The target is a DUF6894 family protein from Alphaproteobacteria.

Target sequence: MPRFFMHLVDGVDRILDPEGVEMPREAVEGYALRCARDCIAGDVRRGDIDFSYRIEVRDEADRLVHRLEFKDAVTIMTAPRVRPGTASSRSG

Starting binder, a 63-residue minibinder: SDEEIIRRIEMHLNFGNAMLSAGEKKGVREVMKQALEKLISKLKSEEAKEKYEKEAEELLSKL

Folding the sequences together gives this model.
Amino acid sequence: MPRFFMHLVDGVDRILDPEGVEMPREAVEGYALRCARDCIAGDVRRGDIDFSYRIEVRDEADRLVHRLEFKDAVTIMTAPRVRPGTASSRSG
Amino acid sequence: SDEEIIRRIEMHLNFGNAMLSAGEKKGVREVMKQALEKLISKLKSEEAKEKYEKEAEELLSKL
Repeated sequence: MPRFFMHLVDGVDRILDPEGVEMPREAVEGYALRCARDCIAGDVRRGDIDFSYRIEVRDEADRLVHRLEFKDAVTIMTAPRVRPGTASSRSG
Repeated sequence: SDEEIIRRIEMHLNFGNAMLSAGEKKGVREVMKQALEKLISKLKSEEAKEKYEKEAEELLSKL
């Protein structure tokens, strides 16, 4: 079973995963997604969101297999919801 | 600034907790320890140093 290394990268420093995790290649993206979301959730509990980080997944040959920017790990919805029949009532 | 260093320490703590939740402990502890010690040593506030040394120790004890 192949081994993959999940590194946290912030543009200045990297936290390297020195031993990695054995998993099938098709599991990599889901694992990286969960890792990123866990990190984001930790910041949210502190009242912050910092999308300047990414997960870089590398194989044993140090080839980049997958890259996940934190901003792509979640969906942000900030626009107010508008009922279909009422959206045009505020034309100004 | 201490604010910027603190944010980086907190993200390292988040990453360590994410690895702990996933059951990954092999070697992550040592890398995390070195990174956290380096960041904490850059703090100017002694109060902040004590706070984050305590939080780091708590995480590392679980890894």

All structures and binding outcomes here are computed predictions, and none has been measured in an assay.

The first design carries A22R, in the binder's first helix, and modelling suggests essentially unchanged binding. Ala22 rests against the target's Tyr31. Arginine keeps that contact and forms a salt bridge with the target's Asp38, but it also lies against the positive Arg34, so attraction and repulsion may cancel. The mutation is set aside.

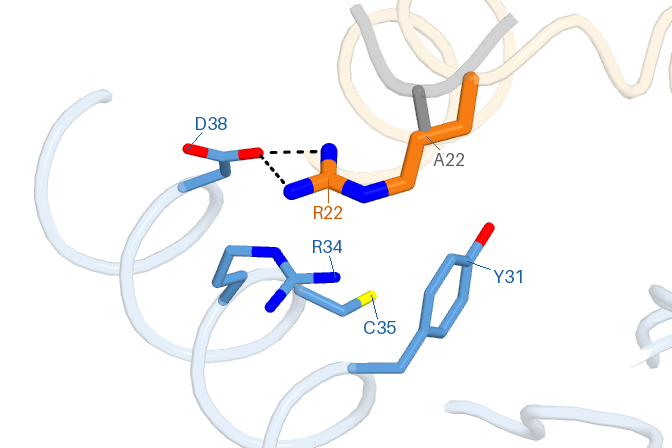
A22R, with the old side chain in gray, the new one in orange, and the target's Tyr31, Arg34, Cys35 and Asp38 in blue. Only one of the repeated predictions is pictured each time, with dashes for its possible hydrogen bonds; the text goes by what most predictions agree on, which may be fewer bonds.

With E10S and S21K, both in the first helix, predicted affinity stands above that of the starting design. Glu10 lies against the target's Arg46 but close to the like charge of Asp48; serine removes that repulsion and hydrogen bonds to Arg46. Ser21 only grazes the target's Asp38, whereas lysine reaches it in a salt bridge. Either could account for the gain, and the pair becomes the best design so far.

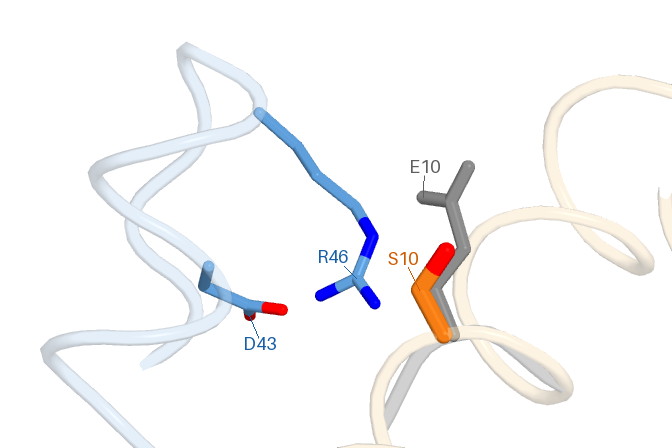
E10S beside the target's Asp43 and Arg46.

Next is E24R, in the loop after the first helix, which on this prediction makes binding no different. The charge reversal turns repulsion from the target's Asp17 into a salt bridge, but the glutamate's hydrogen bond to the target's Tyr31 goes. It looks like an even trade and is not kept.

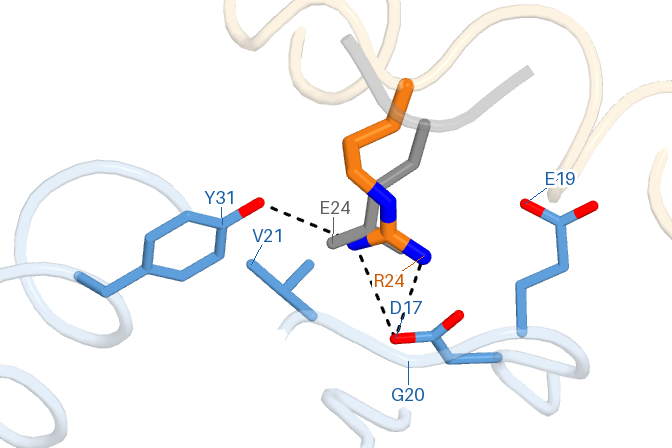
E24R with the target's Asp17, Glu19, Val21 and Tyr31.

Carrying M11K and E24R, the binder is predicted to bind far worse than the best design so far. Met11, in the first helix, nestles among the target's Leu8, Cys39, Tyr53 and Phe70, and lysine loses Cys39 and Phe70. Since E24R alone is neutral, the likely cause is a charge placed in this hydrophobic pocket.

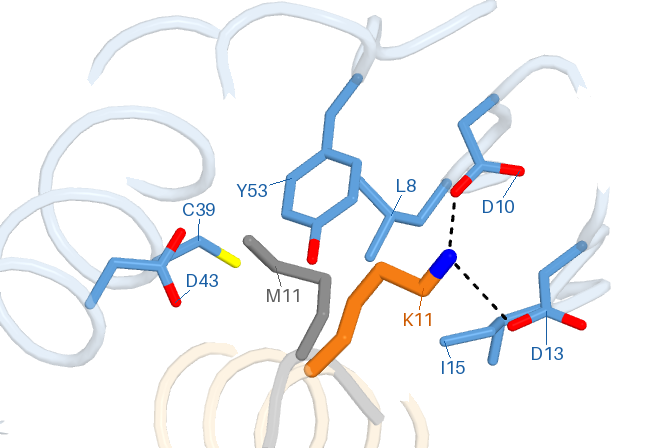
M11K among the target's Leu8, Cys39, Asp43 and Tyr53.

For K21Y, E24Q and K26E together, the calculation suggests poorer binding. Tyr21 gives up the salt bridge to the target's Asp38, and Glu26, in the second helix, largely withdraws from the target's Glu19, on which the lysine rested. Gln24 hydrogen bonds to the target's Asp17 and Tyr31, but perhaps cannot make up for removing positive charge from beside acidic residues.

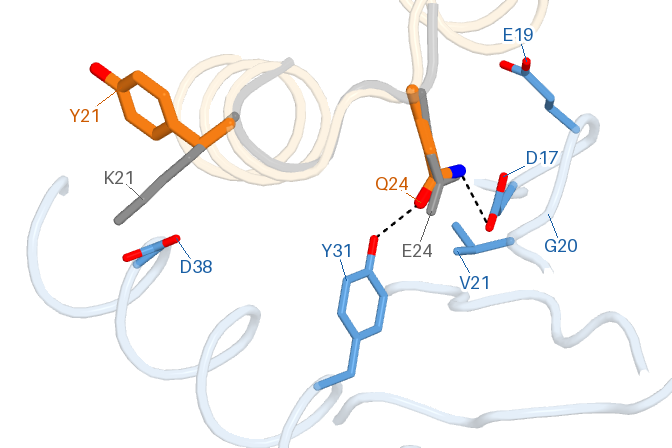
E24Q and K21Y with the target's Asp17, Val21, Tyr31 and Asp38.

A22R returns, now alongside Ser10 and Lys21, and predicted affinity stands above that of the best design so far. The contacts do not explain why: in this model the arginine leaves the target's Tyr31 and only brushes Cys35. The mutation is carried forward, and its two outcomes suggest that its value depends on the surrounding sequence.

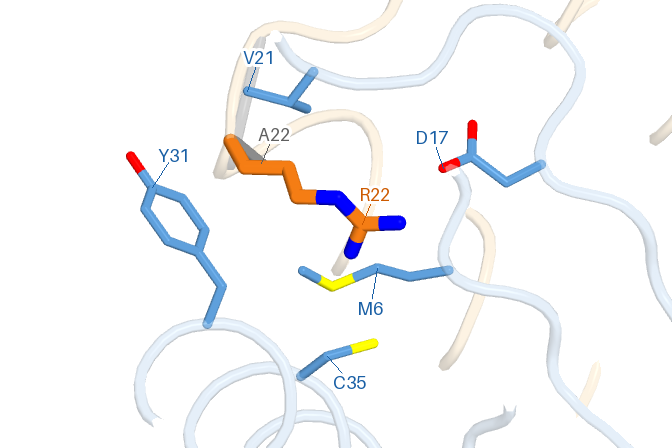
A22R near the target's Val21, Tyr31 and Cys35.

The next design combines M11Y, H12N and K26N, which on this prediction make binding far weaker. The binder cannot be placed with confidence, so the new contacts are unknown. The mutations replace Met11 in its pocket, its neighbor His12 against the target's Ile15, and Lys26 against the target's Glu19. A rigid tyrosine may fit poorly where methionine can flex, but no mutation is tested alone here.

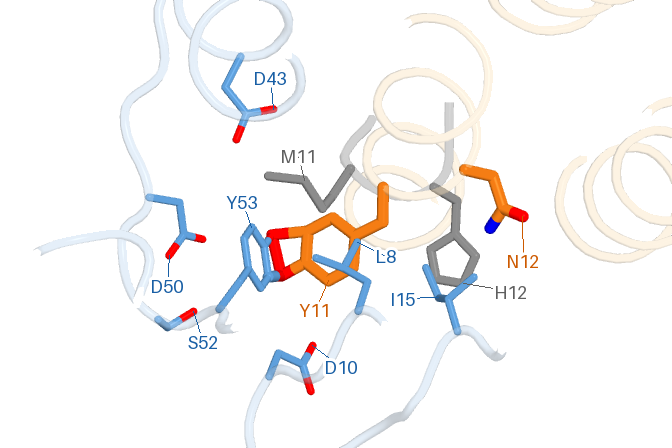
M11Y and H12N with the target's Leu8, Ile15, Asp43 and Tyr53.

Carrying M19F, in the first helix, the binder is expected to bind far worse. Methionine and phenylalanine both lie against the target's Asp17, so the contacts say little about the loss. Possibly the broad ring is harder to accommodate beside this target loop.

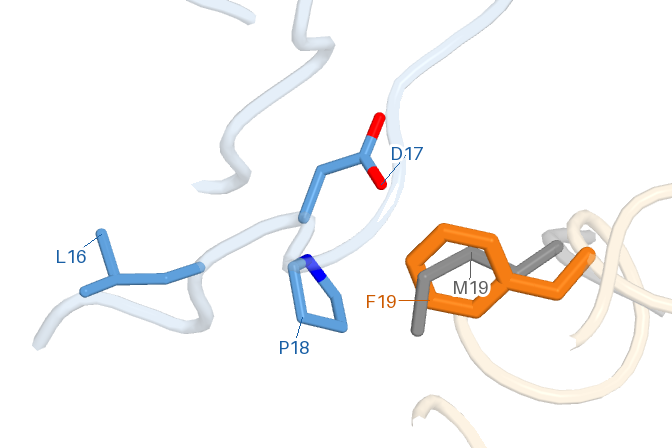
M19F against the target's Leu16, Asp17 and Pro18.

Modelling R8Y, N14G and E24M suggests much poorer binding, with no reliable placement of the binder. In the first helix, Arg8 had formed salt bridges with the target's Asp10 and Asp13, while Asn14 had hydrogen bonded to Asp43, Arg46 and the backbone of Cys39. Tyrosine lacks the charge, and glycine lacks a side chain and tends to loosen a helix. These seem likelier causes than Met24 replacing a glutamate beside the target's Asp17, though the effects cannot be separated.

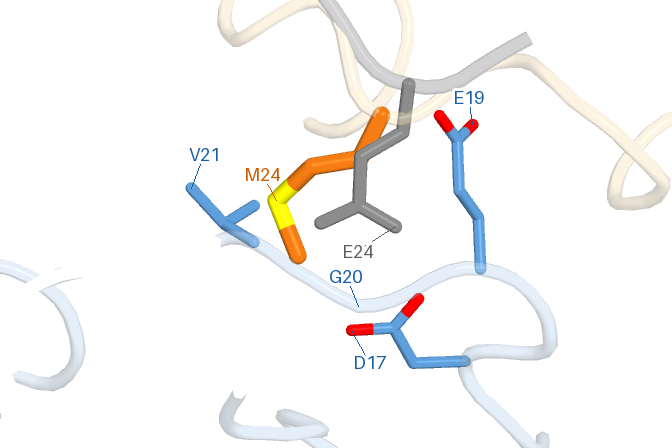
E24M, laid onto the earlier design's pose, with the target's Asp17, Glu19, Gly20 and Val21.

After F15V, predicted affinity falls far below that of the best design so far. Phe15 extends from the first helix across the target's His7, Leu8, Ile15, Cys35 and Cys39, and valine reaches only Ile15. This largely hydrophobic surface appears to need a large side chain to cover it.

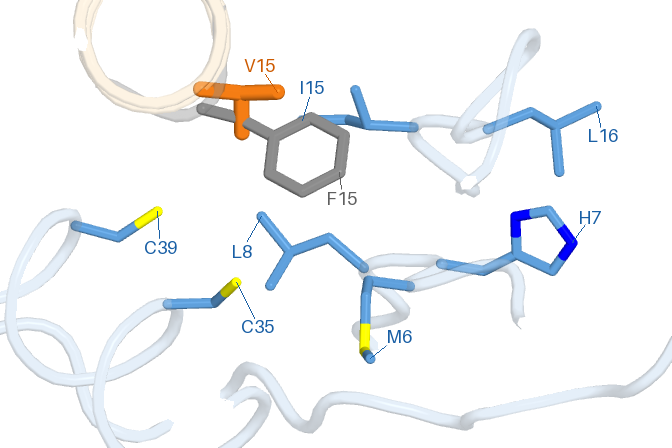
F15V among the target's His7, Leu8, Ile15, Cys35 and Cys39.

S10L, M11K and K21N come together and, on this prediction, make binding much weaker. Leu10 still touches the target's Arg46, and Asn21 reduces the salt bridge with Asp38 to a hydrogen bond. Lys11 turns away from the target's Leu8, Cys39 and Phe70 to pair with Asp43 and Asp50. Those salt bridges apparently do not repay the lost packing, though the other mutations may share the cost.

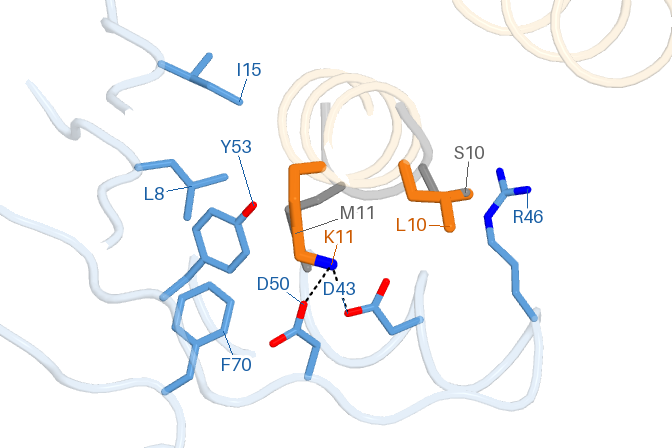
M11K and S10L with the target's Leu8, Asp43, Arg46, Asp50, Tyr53 and Phe70.

Carrying E24R, S41P and E46K, the binder is predicted to bind better than the best design so far. Arg24 now forms salt bridges with the target's Asp17 and Glu19 and hydrogen bonds to Tyr31. Pro41 and Lys46, in the binder's second and third helices, make no lasting contact with the target. Arginine suits the acidic loop, but it was neutral alone on an earlier design, so the distant mutations or Arg22 may contribute. All three mutations are kept.

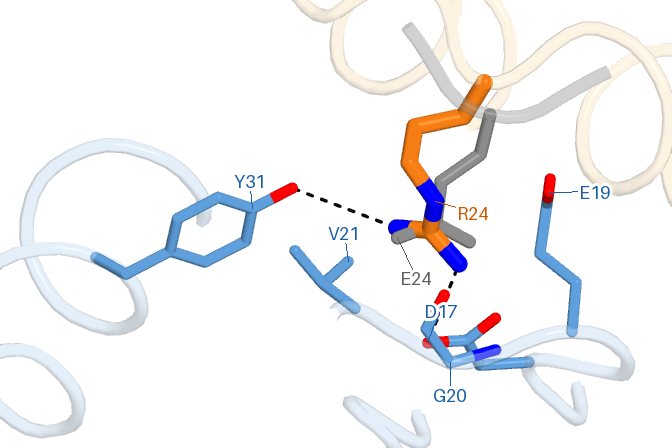
E24R with the target's Asp17, Glu19, Gly20, Val21 and Tyr31.

With S10R and R22T, the calculation suggests about the same binding. Arg10 gains a salt bridge to the target's Asp48 but sits beside the like charge of Arg46. In the current model Arg22 pairs with the target's Asp38 while lying near Arg34, and threonine gives up both attraction and repulsion. The changes may simply balance, and neither is kept.

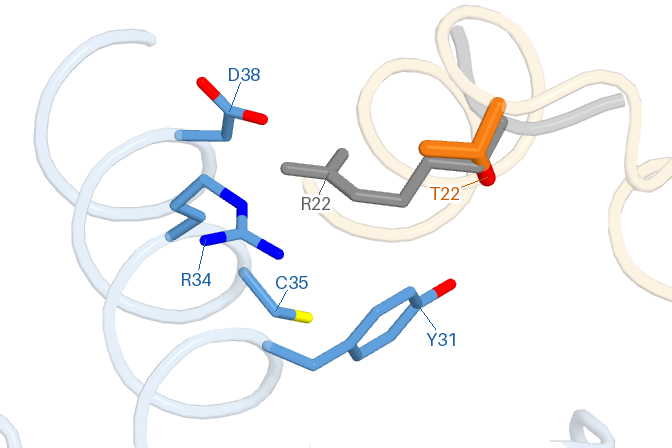
R22T near the target's Tyr31, Arg34, Cys35 and Asp38.

After M11R, N14S and R22N, predicted affinity stands far below that of the best design so far. Arg11 abandons the target's Leu8, Cys39 and Phe70 for a salt bridge with Asp50. Ser14 keeps the hydrogen bonds to the target's Asp43 and Arg46 but loses the one to the Cys39 backbone, and Asn22 hydrogen bonds to Arg34 and Asp38. The vacated pocket is again a plausible cause, though not an isolated one.

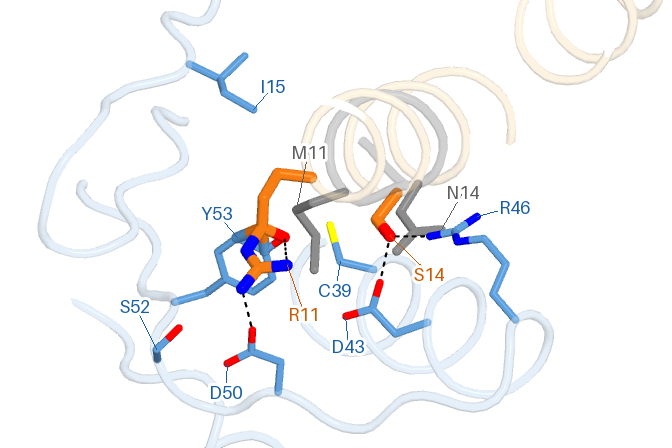
M11R and N14S with the target's Cys39, Asp43, Arg46, Asp50 and Tyr53.

G27K, in the second helix, would on this prediction make binding weaker. The backbone of Gly27 hydrogen bonds to the target's Glu19, whereas lysine bonds to the backbone of Ile15 and Leu16. The binder's Phe15 also loses the target's Cys35, and Met19 loses Asp17, which suggests that the added side chain disturbs a close fit.

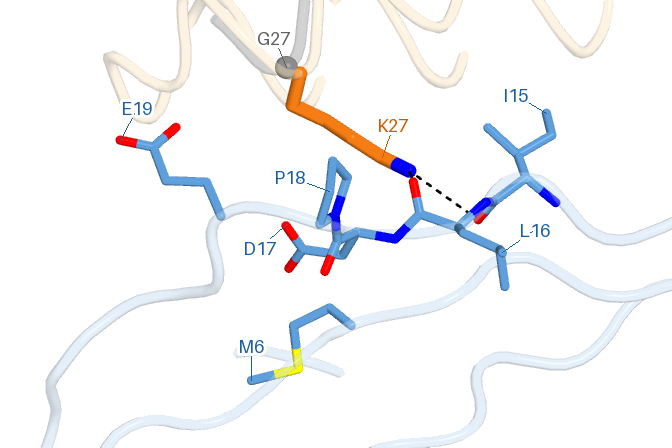
G27K along the target loop from Ile15 to Glu19.

Carrying A18G, in the first helix, the binder is expected to bind far worse. Ala18 makes only light contact with the target's Cys35 and Asp38, so little is lost directly. Glycine may instead loosen the helix, which would fit with the binder's Phe15 losing Cys35 and Arg24 losing its hydrogen bond to the target's Tyr31.

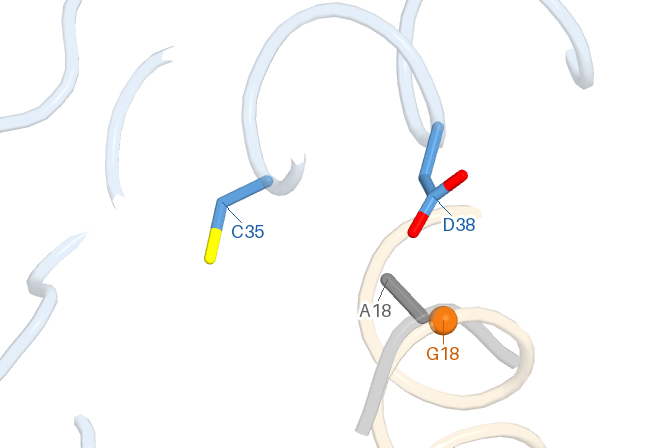
A18G facing the target's Cys35 and Asp38.

Modelling F15V with R24H suggests poorer binding. Val15 again reaches only the target's Ile15. His24 stays against the target's Glu19 and Val21, but lacks the arginine's salt bridges and its bond to Tyr31. Valine was costly by itself earlier, so the histidine's share is uncertain.

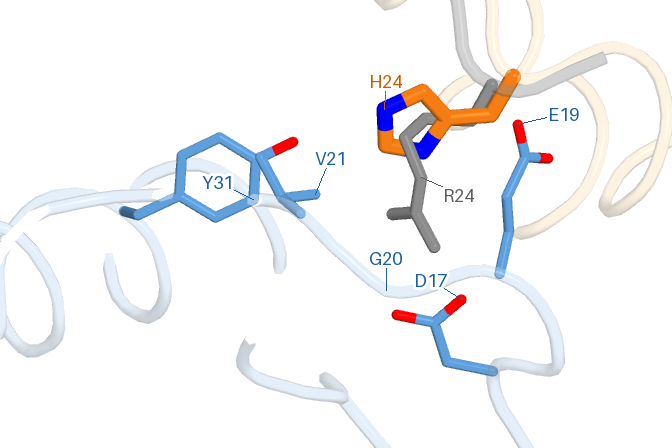
R24H with the target's Asp17, Glu19, Val21 and Tyr31.

The best design overall carries E10S, S21K, A22R, E24R, S41P and E46K. It is predicted to bind far better than the starting design, with a confidently modelled interface.

Final sequence: SDEEIIRRISMHLNFGNAMLKRGRKKGVREVMKQALEKLIPKLKSKEAKEKYEKEAEELLSKL

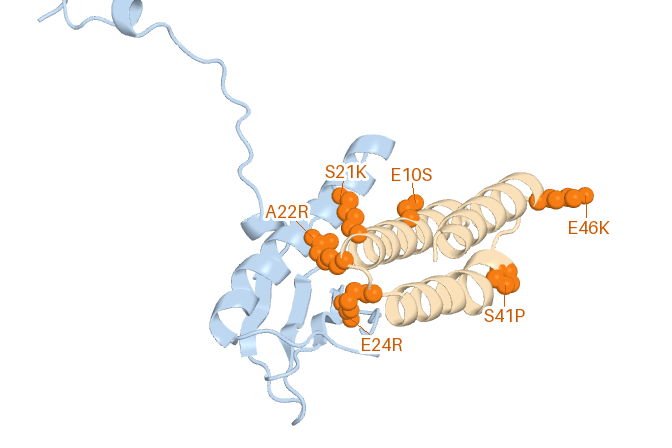
The final complex, with the target in pale blue, the binder in pale orange, and the side chains that differ from the start as orange spheres.

The predictions favor a binder whose first helix covers the target's hydrophobic patch. They favor flexible, nonpolar Met11 against the target's Leu8, Cys39, Tyr53 and Phe70, and large Phe15 across Leu8, Ile15, Cys35 and Cys39. Between them, the binder's Asn14 supplies hydrogen bonds to Asp43, Arg46 and the Cys39 backbone, although it is never changed alone.

Around this core, the favored design meets acidic residues with positive charge: Arg8 at the target's Asp13, Lys21 and Arg22 at Asp38, and Arg24 and Lys26 at the loop bearing Asp17 and Glu19. A small polar residue suits binder position 10, where the target presents both charges. These peripheral gains appear to depend on context, and an extra salt bridge does not guarantee one. The predictions argue against charge at binder position 11, a small side chain at 15, glycine at 18, an aromatic ring in place of Met19, and a long side chain in place of Gly27.